Side-chain variants of a minibinder against a flavin reductase

The starting design was a helical minibinder of 88 residues, which sat with its third and fourth helices against a largely helical patch of a flavin reductase from Micromonosporaceae. All structures and outcomes described here were computed predictions, and none was measured in an experiment.

Target sequence: MPRYRPHVAARPSWRCRVCGAAWPCSPARLSLLGEYREDRIGLLVYLAALLDEAAGDLPGQDLLTERFLTWASAR

Starting binder sequence: SAAMRKVLRDMRDYLRRVSDPAEIEREIESKTRYYRRRVEAHERAGRTNREARDDAIAYVFAAPLLVVAREGGPGSALRVIEAMLLVV

Modelled complex:
């Protein structure tokens, strides 16, 4: 299959299935910002739910808030 | 924003007082319906005051938090609110 699959996380590692970077990778972030262009609160709730799941998969990792949420918050 | 933080703190404080974690989903569902009705009433009346804004923010948060509670179980909505308070 072509490599045009969406940049989504593999569980439990939370690495991108396409590029191997820590998810959300740069392409995933851009895709999410575009998809949620008019729903920033919905994006933040979605990412916070994924952060909660990732915390269970990645015990002891710090900085998950910055990884999952900070780049998406509006000022 | 100050308004979003206030709404989220109020939701957090409310949900912390729910003594039975199994009730959290029902409480969020009830609040979602309540805030939807309030938003509709404000729209019919043409209100744009602070109360109308705060009710609209509360509805916008409550609807996706209901999904979080349904899919993630009793504690997930509260943990999501706490994480959001770090960034809004």
């Amino acid at each position: 299959m072509p490599r045009y699959r969406p940049h989504v996380a593999a569980r439990p590692s939370w690495r991108c299935r396409v590029c191997g970077a820590a998810w959300p990778c740069s392409p995933a972030r851009l895709s999410l910002l575009g998809e949620y262009r008019e729903d920033r609160i919905g994006l933040l709730v979605y990412l916070a739910a994924l952060l909660d799941e990732a915390a269970g998969d990645l015990p002891g990792q710090d900085l998950l808030t910055e990884r999952f949420l900070t780049w998406a918050s509006a000022r | 924003s100050a308004a979003m933080r206030k709404v989220l703190r109020d939701m957090r404080d409310y949900l912390r007082r729910v003594s039975d974690p199994a009730e959290i989903e029902r409480e969020i569902e009830s609040k979602t319906r309540y805030y939807r009705r309030r938003v509709e009433a404000h729209e019919r009346a043409g209100r744009t005051n602070r109360e109308a804004r705060d009710d609209a923010i509360a509805y916008v948060f409550a609807a996706p938090l209901l999904v979080v509670a349904r899919e993630g179980g009793p504690g997930s909505a509260l943990r999501v609110i706490e994480a959001m308070l770090l960034v809004v």

M4 on the binder's first helix joined V60 and F61 on its third around target I41, while binder P64 rested on target V45. Along the fourth helix, V80 covered target A48 and A49, M84 lay against L44 and V45, L86 met T65, and V87 reached L69 and S73. Target D52 took a hydrogen bond from binder S76 and a salt bridge from binder R79.

Round 1 tried V60W+R79K, replacing the valine against target I41 and the arginine paired with target D52. The variant came out behind in the prediction, leaving the starting design as the incumbent. It could not be placed reliably on the target. Tryptophan may have been too bulky or lysine a poorer partner for D52, but the round did not separate these effects.

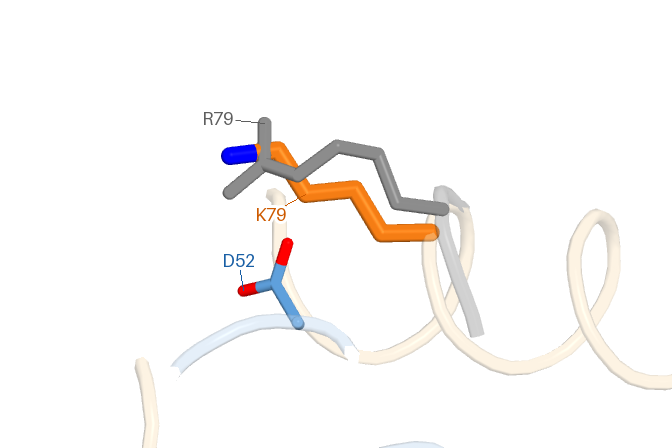
The R79K swap beside target D52, with the old side chain in gray, the new one in orange and the target in blue. Here and below, any dashes link polar atoms that lie close in one sampled model; the description keeps to bonds found in a majority of the models.

In round 2, V60S changed that same valine on target I41. The swap was predicted to strengthen binding greatly and was carried forward. Serine still touched I41, and binder F61 gained a contact with target V45. A smaller side chain may have let the third helix settle more comfortably against the target.

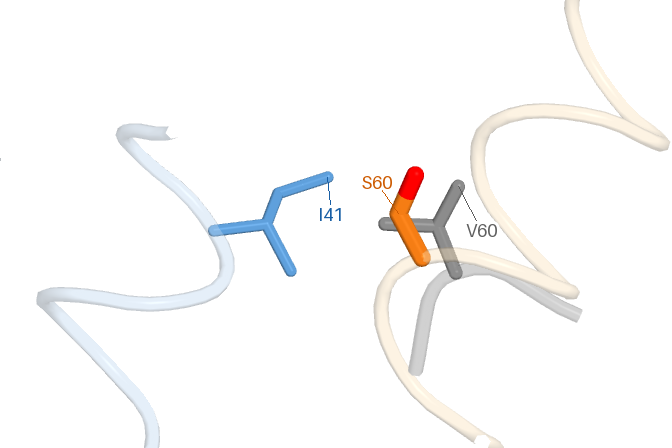
The V60S swap beside target I41.

Round 3 made V68L+L86F, where binder V68 had only grazed target V45 and A49, and L86 had rested on target T65. This pair was far inferior by the score and was dropped. No dependable binding arrangement emerged. Both swaps added volume, so crowding at either site was a plausible cause.

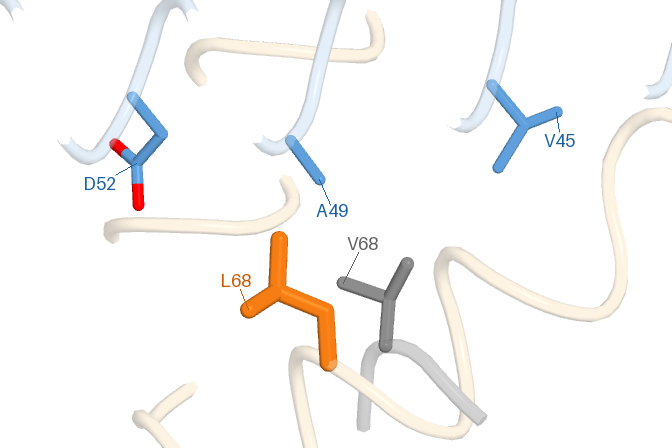
The V68L swap, overlaid on the earlier design's pose, with target V45, A49 and D52.

Round 4 introduced I57E at a third-helix isoleucine that lay just within reach of target I41. The swap was predicted to be tolerated, with no real gain, and the incumbent stayed. Glutamate lay more fully against I41, presumably through its methylene groups, but binder F61 lost contact with target I41 and V45. The gain and the losses may have cancelled.

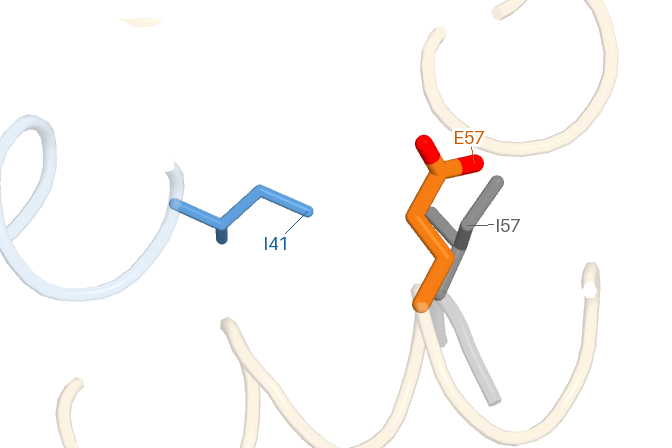
The I57E swap next to target I41.

In round 5, P64N replaced the third-helix proline lying on target V45. The variant came out about level in the prediction and was not retained. Asparagine kept the V45 contact, suggesting that the proline ring was not essential there.

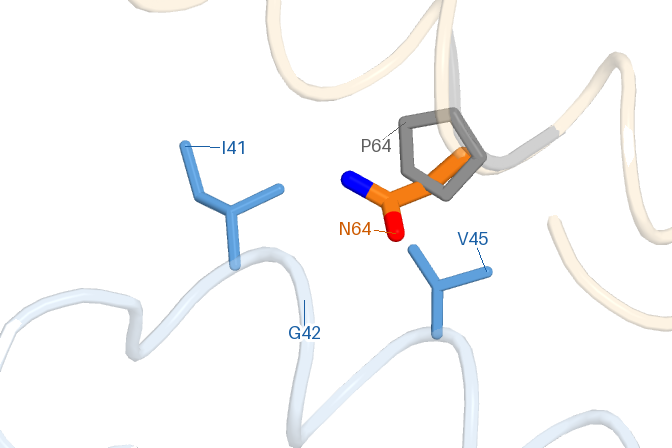
The P64N swap with target I41, G42 and V45.

Round 6 combined F61H+M84E. The phenylalanine had touched target I41 and V45, and the methionine target L44 and V45. Together the swaps were predicted to be severely damaging, and neither was kept. The binder's position became uncertain. Burying a carboxylate against hydrophobic residues was a likely cost, although the more polar histidine could also have contributed.

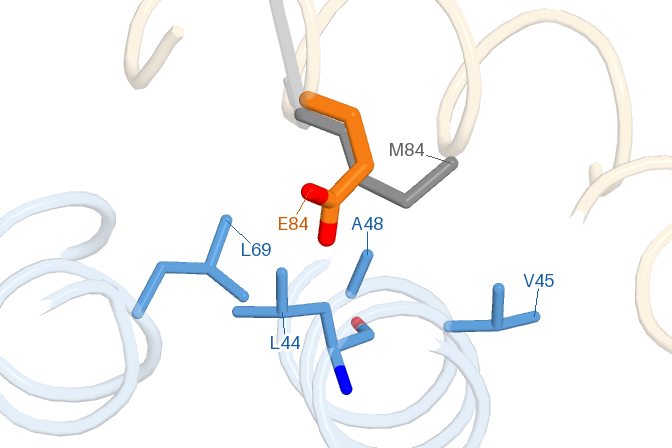
The M84E swap, superimposed on the earlier design's pose, with target L44, V45, A48 and L69.

Round 7 tested A62N, at a third-helix alanine with no consistent target contact. It came out ahead in the prediction and joined V60S in the incumbent. Asparagine made no lasting contact either, but binder V80 picked up target V45 while binder F61 let go of target I41. A small shift in helix packing was possible, though the contacts did not explain the improvement.

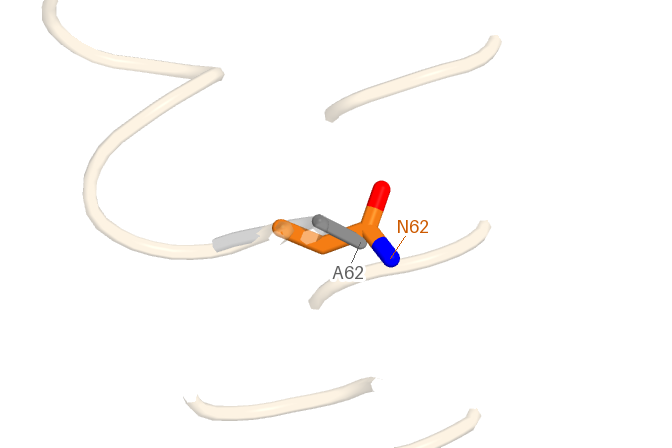
The A62N swap, with no target residue near enough to be drawn.

Round 8 applied F61Y+P64I to two residues that both leaned on target V45. Predicted binding weakened sharply, and the incumbent was unchanged. The variant had no trustworthy placement. The added hydroxyl of tyrosine or the branched side chain of isoleucine might have fitted poorly between the helices, but neither was tested alone.

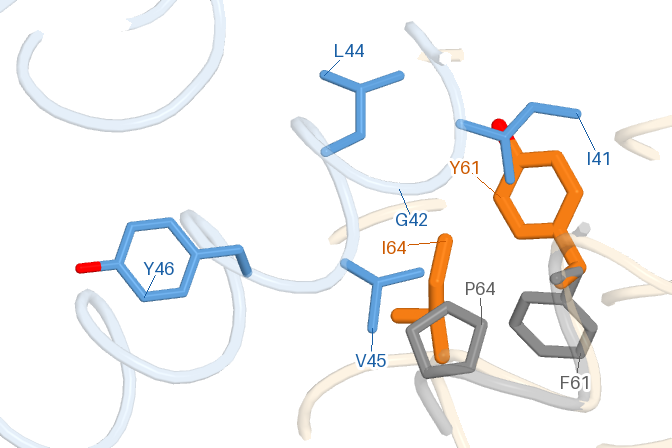
The F61Y+P64I swaps, overlaid on the earlier design's pose, with target I41, G42, L44, V45 and Y46.

Round 9 took R79K by itself, altering the arginine that lay against target D52 and formed a salt bridge with it. The variant fell far behind in the prediction and was set aside. Lysine still touched D52, but the salt bridge was gone. Positive charge alone therefore seemed insufficient, probably because this pairing depended on the reach and broad guanidinium group of arginine.

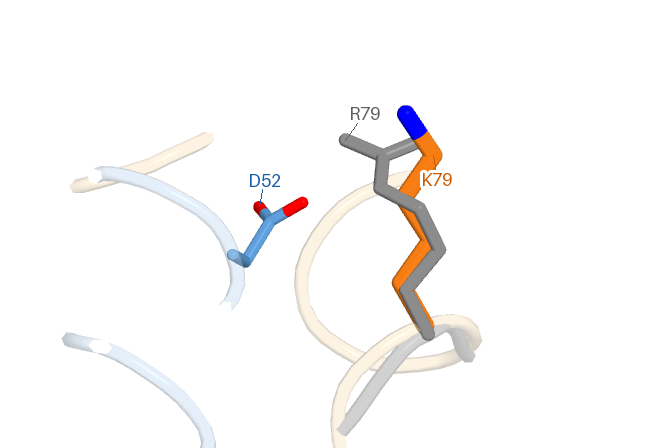
The R79K swap opposite target D52.

Round 10 brought together I57E+P64N, with the isoleucine by then resting on target I41 and the proline on target V45. The combination was predicted to be advantageous, and both swaps entered the incumbent. The new residues kept those contacts, while binder S60 gained hydrogen bonds to target D39, in a loop, and to the backbone of target G42. Each swap had been neutral alone, before A62N was present. They may have acted jointly, or with N62, to bring the serine hydroxyl into position.

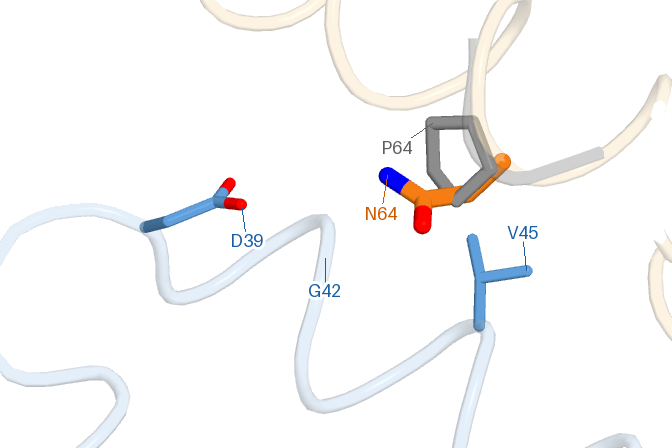
The P64N swap with target D39, G42 and V45.

In round 11, M84S shortened the methionine spanning target L44 and V45. This was predicted to weaken binding greatly, so methionine was retained. The variant found no well-defined position on the target. Serine probably left a hydrophobic patch uncovered, a reading consistent with the earlier pair that put glutamate here.

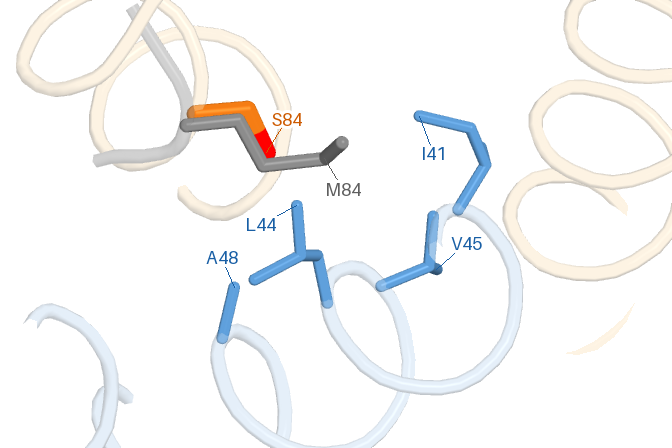
The M84S swap, placed on the earlier design's pose, with target I41, L44, V45 and A48.

Round 12 used R79D to reverse the charge of the residue bridging to target D52. By the score it was far inferior, and it was discarded. No reliable complex was obtained. Aspartate could not replace the salt bridge and would be expected to repel D52.

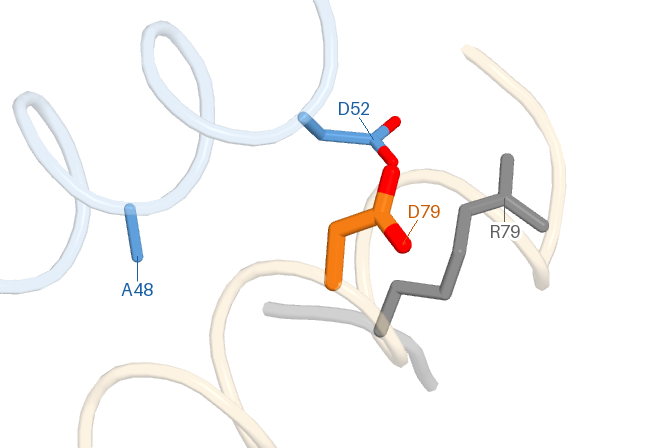
The R79D swap, overlaid on the earlier design's pose, with target A48 and D52.

Round 13 made M4Y+E57S, changing two residues in contact with target I41. The pair was predicted to be strongly damaging and went no further. Tyrosine maintained contact with I41, but serine scarcely reached it, and binder S60 lost its hydrogen bond to the target G42 backbone. Either a shorter residue at 57 or a bulky ring at 4 could have disturbed this end of the interface.

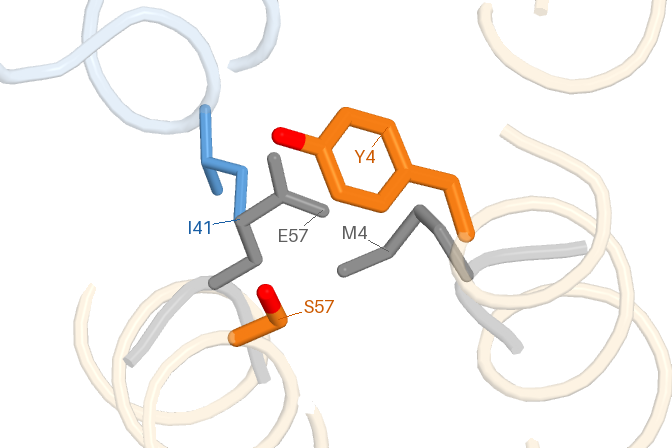
The M4Y+E57S swaps around target I41.

In round 14, V80F replaced the valine over target A48 and A49. It came out far behind the incumbent in the prediction, and valine stayed. The binder could no longer be positioned with confidence. Alanines allow helices to approach closely, which probably left no room for an aromatic ring.

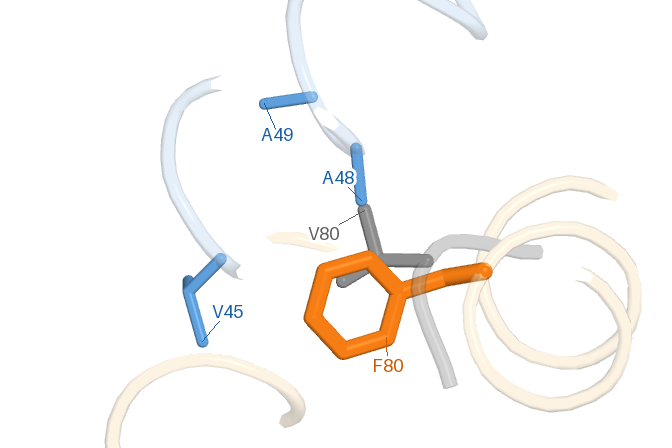
The V80F swap with target V45, A48 and A49.

Round 15 tried S60F, at the serine that touched target I41 and hydrogen bonded to target D39 and the G42 backbone. The swap was predicted to weaken binding and was not adopted. Phenylalanine lay against D39, having lost both hydrogen bonds and the I41 contact. A nonpolar ring was probably a poor substitute for a hydroxyl beside this carboxylate.

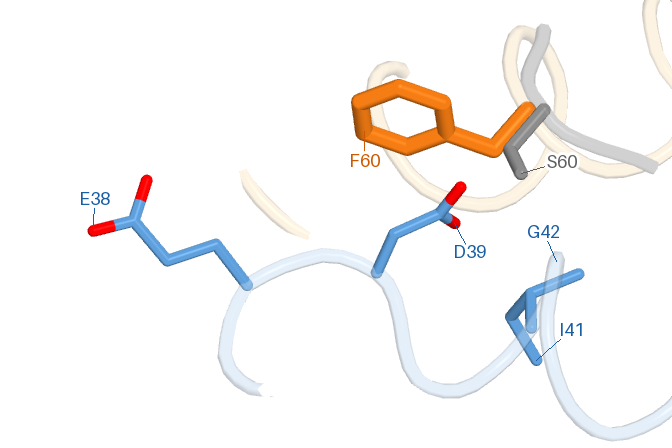
The S60F swap with target E38, D39, I41 and G42.

Round 16 put S60I in the same place, between target D39, I41 and G42. The result was inferior by the score, and the incumbent stood. Isoleucine preserved the I41 contact but neither hydrogen bond. As with the starting valine, hydrophobic contact alone appeared to be worth less than what serine offered.

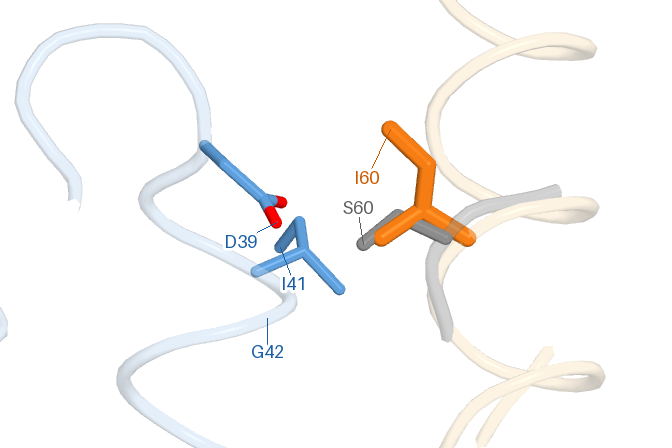
The S60I swap with target D39, I41 and G42.

Round 17 tested S60Y, again replacing the serine bonded to target D39 and G42. The prediction put it behind the incumbent, so serine remained. Like phenylalanine, tyrosine rested on D39 without the hydrogen bonds. Its hydroxyl presumably sat too far from the binder backbone to take over the role of serine.

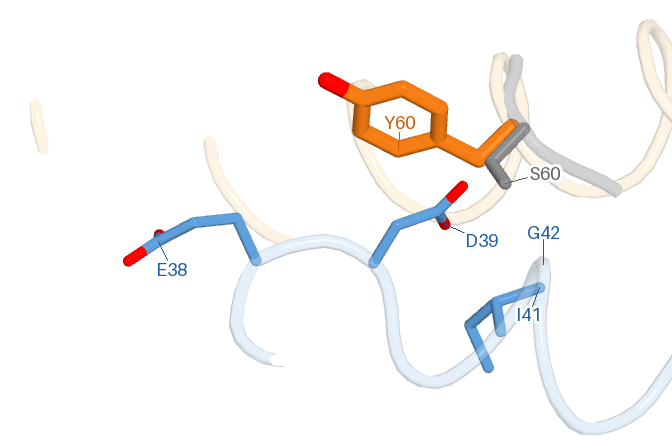
The S60Y swap with target E38, D39, I41 and G42.

The best design overall was the incumbent from round 10, carrying I57E+V60S+A62N+P64N. It was far superior to the starting design by the score, and its interface was predicted with confidence.

Final binder sequence: SAAMRKVLRDMRDYLRRVSDPAEIEREIESKTRYYRRRVEAHERAGRTNREARDDAEAYSFNANLLVVAREGGPGSALRVIEAMLLVV

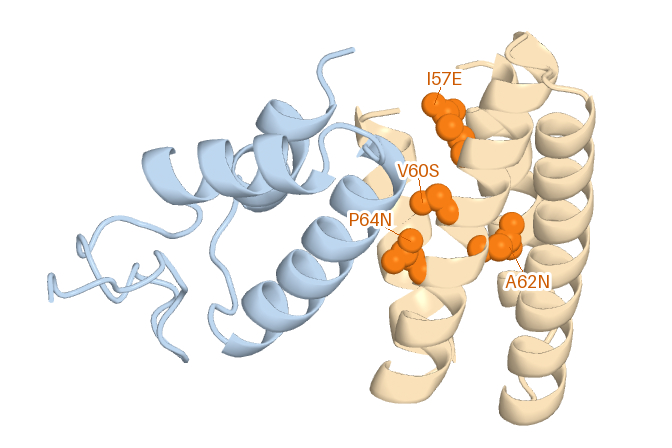
The whole final complex, with the target in pale blue, the binder in pale orange and the side chains that differ from the start as orange spheres.

Against this target, the predictions favored a closely fitted hydrophobic face with polar contacts at either end. On the binder's fourth helix, this meant a compact valine at 80 over target A48 and A49, a long nonpolar methionine at 84 on target L44 and V45, and arginine at 79, alongside S76, to engage target D52. Binder L86 and V87 extended the face to target T65, L69 and S73, although their individual contributions were not tested. On the third helix, the predictions favored a small hydrogen-bonding serine at 60, facing target D39 and G42. It did best with E57 and M4 on target I41, N64 on target V45, and N62 away from direct contact. They disfavored larger side chains at 60, an aromatic ring at 80, a small polar residue at 84, and either lysine or aspartate at 79.